Client: What about the target leucine that sits on a strand with binder helices gathered around it?

Consultant: It belongs to a CheW-like domain-containing protein from an unclassified Oleiphilus, here paired with a 67-residue minibinder. All structures and effects are computed, and none has been confirmed by experiment.

Client: The target sequence is: MSGEVAHSFEALRNLAKKSAQFAVGLPAQDEAVEYFSGIGFSFAGLQLVAELGTVAELLDVPKYTIIPGVKPWVLGVSNIRGRLIPIIDLARYFGLKTEKARARERRILVVEQGDILSGLMVDSVQGMQHFERSTLKTATTVQIPQSIVSLVDGAFERDERDWLVFDAKRLVSDDQFSRVSLTQN

The starting binder, our first reference, is: SFEDLSIDELIRKMKEGKERGEPPEYLRSLFREVNRKIAENEDLDDDAIERIIEKLEENNFLFPLFR

The two are predicted to dock like this:
């Protein structure tokens, strides 16, 4: 509402009415502002956002059991409230470096696909982010590594910085993501 | 299933099923039961969990995590 207060009380009332109508029918003819909401996170110097609903949970990095004979981007397996979940170093999966000076800021994004949960370790989490969907752009000046580019669905600008829309569900559905053994193709 | 099967007994059933050539879905169903038993037993410490994971890994039963 900042910068829009100059409009009539009718305009303010219509905004409040639209907000209250998530659970009930709306007679209004105006298009509601549609928002993209997601979890902002960073790894390898990139600023990204994963749409709400693709991240099931946000956790501190748990203790995990190291598994021999797997790709180095599989850090191990952890018990998260009765579910055994692989912990994946996301930057390492994409062949990128993490920032060593910020290890304590690392977090786990839990992503679900079917009955399978995967814990993606990232360098930091900035929390919930909200953007107007109409402002999604397909071009960005951010240098996107080739290993990630196919998982970036666009960008939102805020404060002269781009937030890359990251498709975590497509990541965890990728055949390469499931090929964890060092001994097999 | 009844709560009379221990995690060790479930892992043994997985080994026997693998030896009989049971399909991966059979092993996946037993793996889900192991997870349920872990969730029900809040007294399992980190060392116990690590030993369970090691037993699963030793027998190649962690594949359900990645499919």
């Amino acid at each position: 509402m900042s910068g829009e207060v100059a409009h009539s009380f009718e305009a303010l009332r219509n905004l409040a009415k639209k907000s209250a109508q998530f659970a009930v029918g709306l007679p209004a003819q105006d298009e509601a502002v549609e928002y993209f909401s997601g979890i902002g996170f960073s790894f390898a110097g990139l600023q990204l956002v994963a749409e709400l609903g693709t991240v099931a949970e946000l956790l501190d990095v748990p203790k995990y059991t190291i598994i021999p004979g797997v790709k180095p981007w599989v850090l191990g397996v952890s018990n998260i409230r009765g579910r055994l979940i692989p912990i994946i170093d996301l930057a390492r999966y994409f062949g990128l470096k993490t920032e060593k000076a910020r290890a304590r800021e690392r977090r786990i994004l839990v992503v679900e696909q079917g009955d399978i949960l995967s814990g993606l370790m990232v360098d930091s989490v900035q929390g919930m982010q909200h953007f107007e969907r109409s402002t999604l752009k397909t071009a960005t000046t951010v240098q996107i590594p080739q290993s990630i580019v196919s998982l970036v669905d666009g960008a939102f600008e805020r404060d002269e910085r781009d937030w890359l829309v990251f498709d975590a569900k497509r990541l965890v559905s990728d055949d390469q993501f499931s090929r964890v053994s060092l001994t097999q193709n | 299933s009844f709560e009379d099967l221990s995690i060790d007994e479930l892992i043994r059933k997985m080994k026997e099923g693998k030896e009989r050539g049971e399909p991966p879905e059979y092993l996946r169903s037993l793996f889900r039961e192991v997870n349920r038993k872990i969730a029900e037993n809040e007294d399992l410490d980190d060392d116990a969990i690590e030993r369970i994971i090691e037993k699963l890994e030793e027998n190649n039963f962690l594949f359900p995590l990645f499919r």

What happens with F to V at position 31 of the binder?

Consultant: F31, in helix 2, rests on that leucine, the target's L84. Predicted binding is much weaker, and the variant cannot be placed reliably. Valine is probably too short to cover L84.

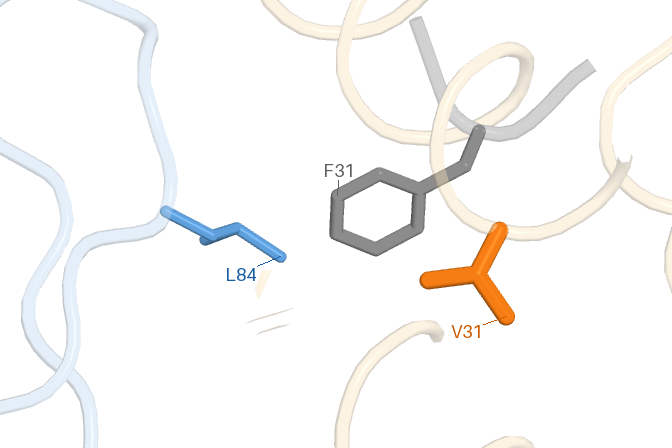
F to V at position 31 near target L84, with the old side chain gray, the new one orange and target residues blue. The close-ups each come from a single predicted structure, whose polar contacts are dashed; only those that persist from model to model count as bonds in the text.

Client: And I to S at position 38 with F to Y at position 66?

Consultant: I38 in helix 2 contacts target G82 and L84, while F66 in helix 4 meets target P86 and V180. The predicted effect is strongly negative, leaving no dependable arrangement. Both swaps add polarity at nonpolar contacts, so either could be responsible.

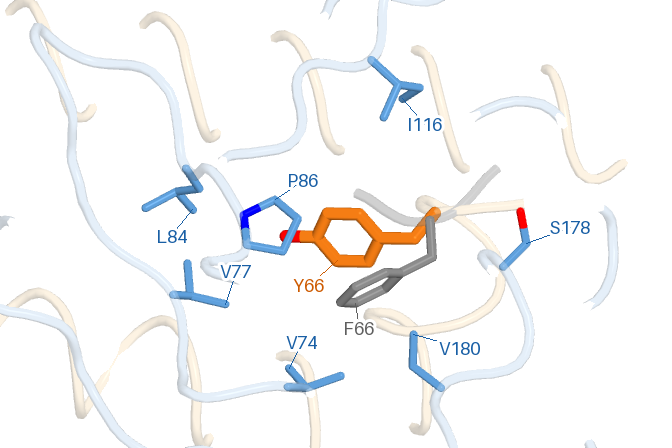
F to Y at position 66, with target residues including P86 and V180.

Client: What about R to L at position 67?

Consultant: R67, the binder's last residue, lies against target I116. The swap is expected to reduce affinity, and the binder's placement becomes uncertain. This exposed end may prefer a polar side chain.

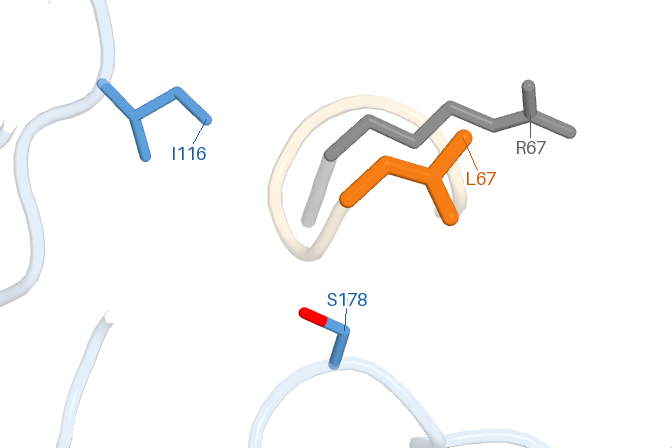
R to L at position 67 near target I116 and S178.

Client: N to E at position 35?

Consultant: N35 in helix 2 only grazes target G82 and L84. The swap is predicted to stabilize the complex greatly. E35 lies along target R83, forms a salt bridge with it and hydrogen bonds to the L84 backbone. That pairing likely outweighs binder R32 now sitting near the similarly charged R83, and binder A39 leaving G82. This variant becomes the reference.

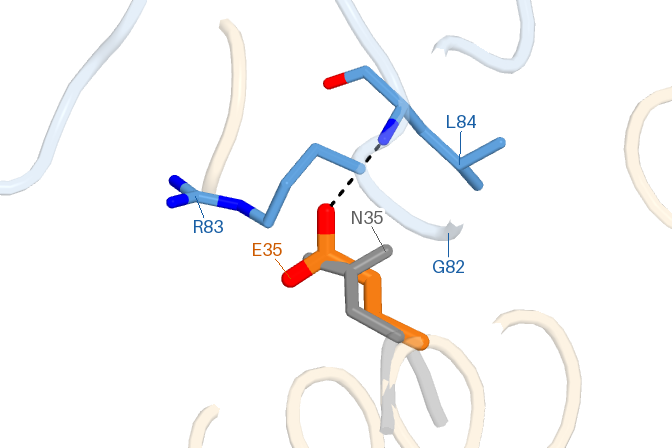
N to E at position 35 beside target G82, R83 and L84.

Client: I to W at position 38 together with E to I at position 57?

Consultant: I38 sits on target G82 and L84, and E57 in helix 3 lies by the target's I67 and P68 loop. Predicted binding is far weaker, with no trustworthy placement. Tryptophan may be too bulky, but the swaps cannot be separated.

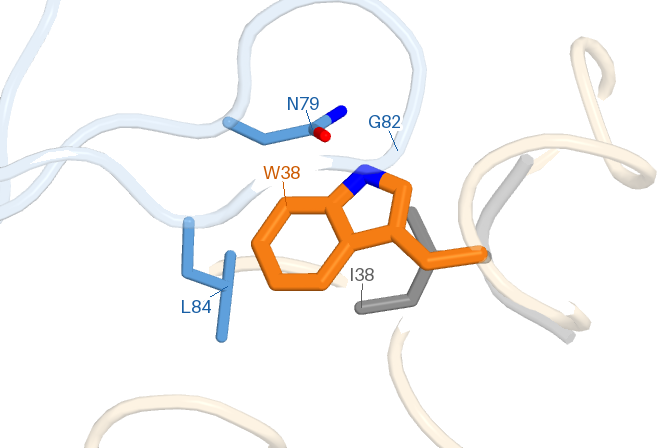
I to W at position 38, overlaid on the earlier design's pose, with target N79, G82 and L84.

Client: What about I to A at position 38 alone?

Consultant: That shortens the side chain facing target G82 and L84. The predicted effect is sharply negative, and the binder finds no reliable position. Isoleucine apparently supplies nonpolar bulk that alanine, and probably serine, cannot.

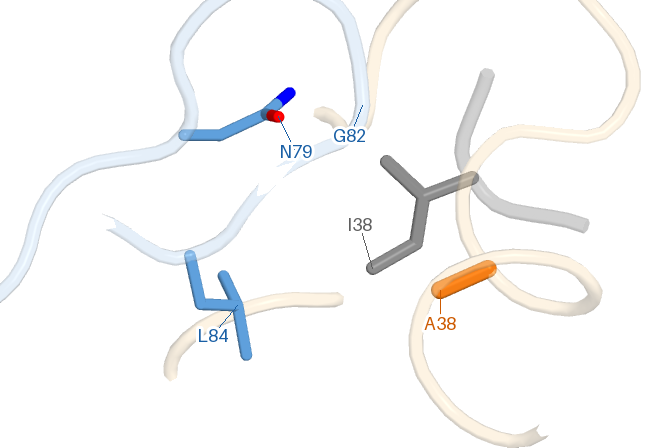
I to A at position 38 near target N79, G82 and L84.

Client: M to A at position 14?

Consultant: M14 in helix 1 has no lasting contact with the target. The swap is expected to enhance affinity and is carried forward. A14 makes no steady contact either, though the backbone of binder R67 gains a hydrogen bond to target S178. Any benefit seems indirect, and the contacts do not show how it arises.

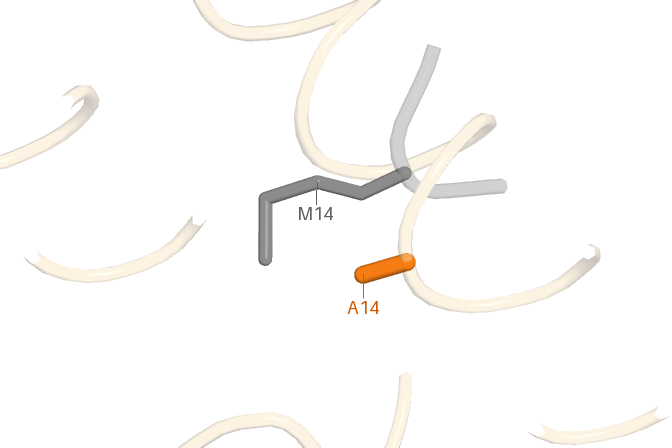
M to A at position 14, with no target residue close enough to draw.

Client: E to M at position 54 with R to H at position 67?

Consultant: E54 in helix 3 brushes target T65, and R67 has that backbone bond to S178. The predicted effect is positive, so both swaps join the reference. M54 settles against T65, and H67 rests on S178 in place of the bond. Methionine may suit threonine's methyl group while histidine keeps the end polar, but neither can be credited alone.

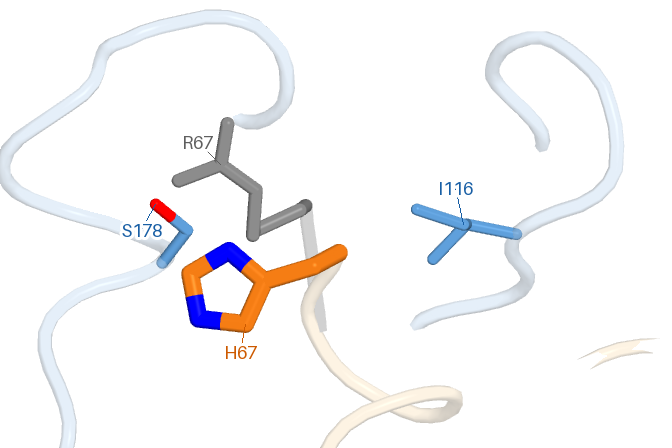
R to H at position 67 near target I116 and S178.

Client: E to D at position 57?

Consultant: E57 leans on target P68. Predicted binding is weaker. D57 hardly reaches I67 or P68, despite contacts gained elsewhere. The charge is unchanged, so the lost length is the likely cause.

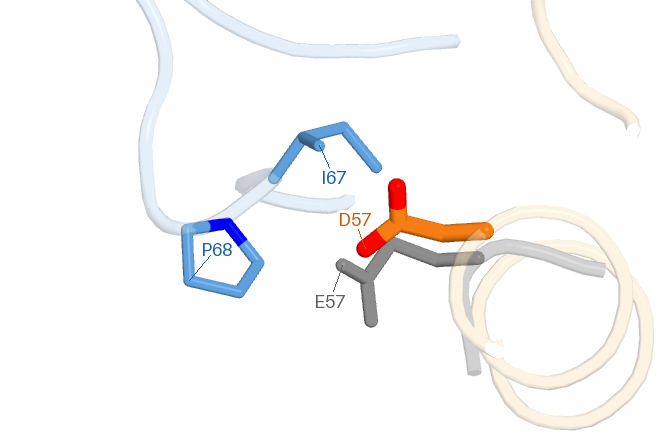
E to D at position 57 near target I67 and P68.

Client: And E to Y at position 57?

Consultant: This replaces the same contact with target P68. Predicted binding is about the same, and the reference stays. Y57 covers I67 and P68 and hydrogen bonds to the P68 backbone, but binder L65 leaves L84 and binder F66 leaves P86. Gains and losses may cancel; reach seems to matter more than charge here.

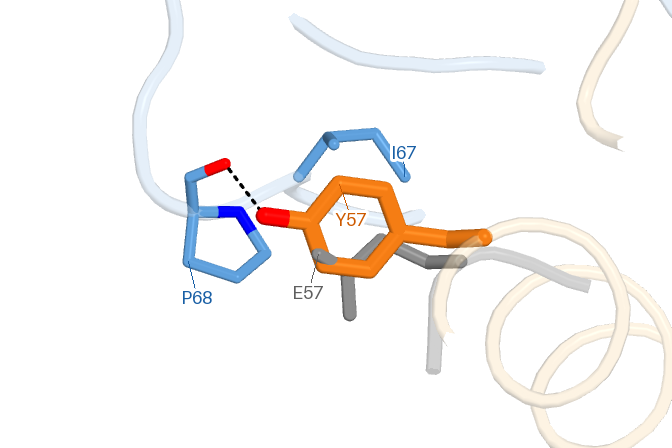
E to Y at position 57 beside target I67 and P68.

Client: F to Y at position 66 by itself?

Consultant: F66 lies on target P86 and V180. The predicted effect is neutral, so the swap is not kept. Y66 holds V180 and trades P86 for V70, while binder L65 loses V77 and L84. Either ring seems acceptable, which points to serine at 38 in the earlier pair, although the reference has changed since.

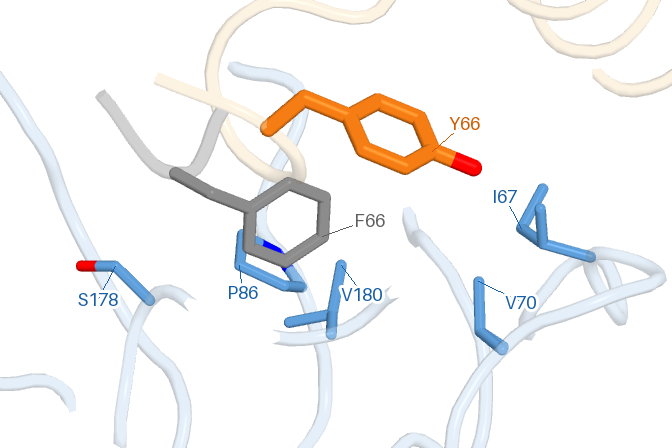
F to Y at position 66, with target residues including V70, P86 and V180.

Client: I to Y at position 53?

Consultant: I53 in helix 3 nestles among target T65, V77 and L84. The swap is predicted to destabilize the complex severely, and no convincing arrangement emerges. A large ring with a hydroxyl probably does not fit this snug, mostly nonpolar spot.

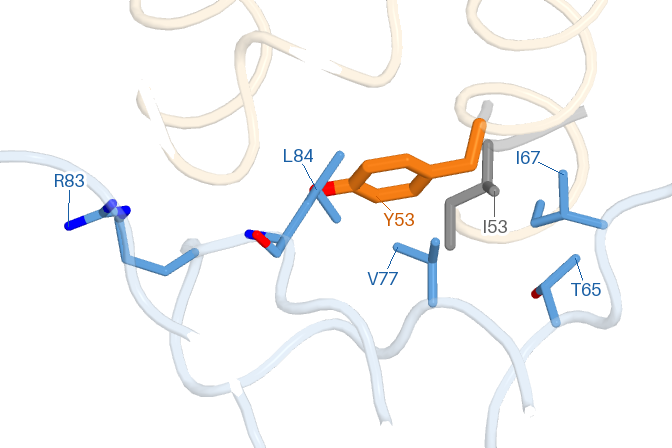
I to Y at position 53, overlaid on the earlier design's pose, with target residues including T65, V77 and L84.

Client: E to H at position 50?

Consultant: E50 in helix 3 contacts target T65. Expected affinity is essentially unchanged, and E50 stays. H50 keeps the contact and adds a hydrogen bond to T65, which may be worth little where water competes for it.

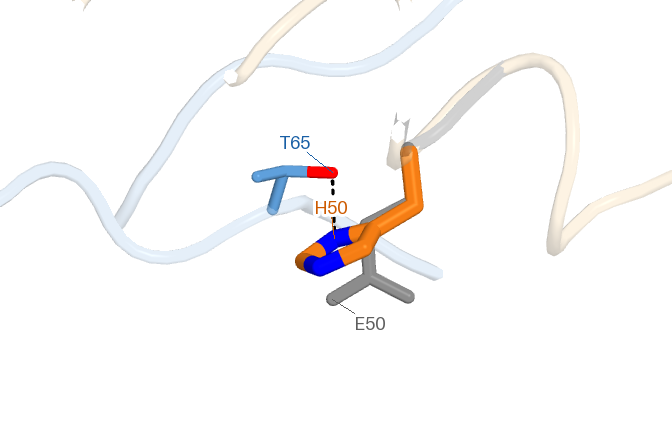
E to H at position 50 beside target T65.

Client: R to Q at position 32?

Consultant: R32 in helix 2 forms a salt bridge with target D115 and a hydrogen bond to its backbone, while sitting near the positive R83. The predicted effect is negative. Q32 holds no steady target contact, and binder L65 slips off P86. Arginine's attraction to D115 likely exceeds its repulsion from R83.

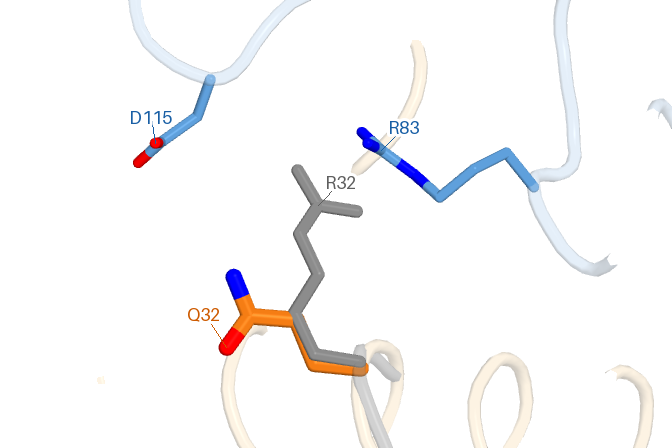
R to Q at position 32 near target R83 and D115.

Client: L to M at position 5 with E to Y at position 57?

Consultant: L5, in a binder loop, has no stable target contact, and E57 touches target P68. Predicted binding holds level, and neither swap is kept. M5 also stays off the target, while Y57 again covers I67 and P68 and bonds to the P68 backbone. Binder R32 loses its links to D115, so gains elsewhere can apparently offset them.

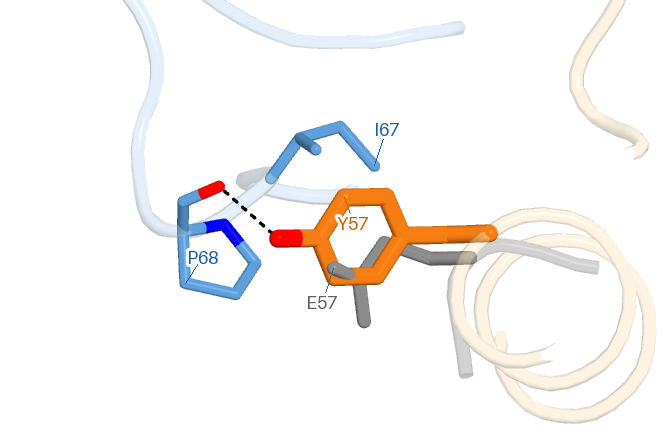
E to Y at position 57 beside target I67 and P68.

Client: E to K at position 35?

Consultant: E35 pairs with target R83 and bonds to the L84 backbone. The swap is expected to reduce affinity greatly. K35 only skims G82 and the binder shifts, taking F31 off L84 and breaking R32's bond to the D115 backbone. Lysine is probably repelled by R83, and it cannot accept the backbone hydrogen bond.

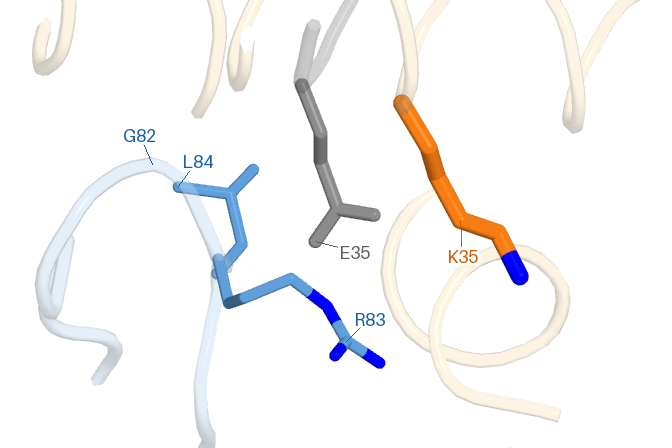
E to K at position 35 near target G82, R83 and L84.

Client: Which design comes out best overall?

Consultant: The one carrying A14, E35, M54 and H67. Its predicted binding is much stronger than the starting binder's, and its interface is modelled with confidence.

Its sequence is: SFEDLSIDELIRKAKEGKERGEPPEYLRSLFREVERKIAENEDLDDDAIERIIMKLEENNFLFPLFH

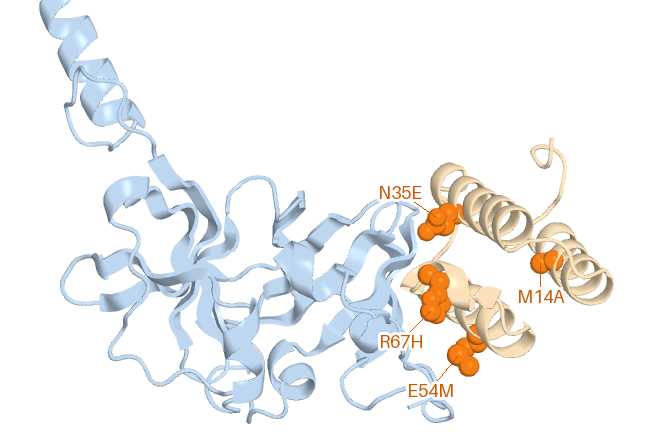
The final complex, with the target pale blue, the binder pale orange and side chains that differ from the start as orange spheres.

Client: So what does this target want from a binder?

Consultant: The predictions favor well-fitted nonpolar side chains around target L84 and V77: F31, I38 and I53, with L65 alongside. They favor an acid at 35 facing target R83 and, less strongly, arginine at 32 facing D115. Position 57 needs enough length to reach P68, 66 accepts phenylalanine or tyrosine, and 50 takes glutamate or histidine. M54 and H67 are favored as a pair, and A14 seems to help indirectly. They argue against shrinking 31, 38 or 57, tyrosine at 53, leucine at 67 and a positive charge at 35.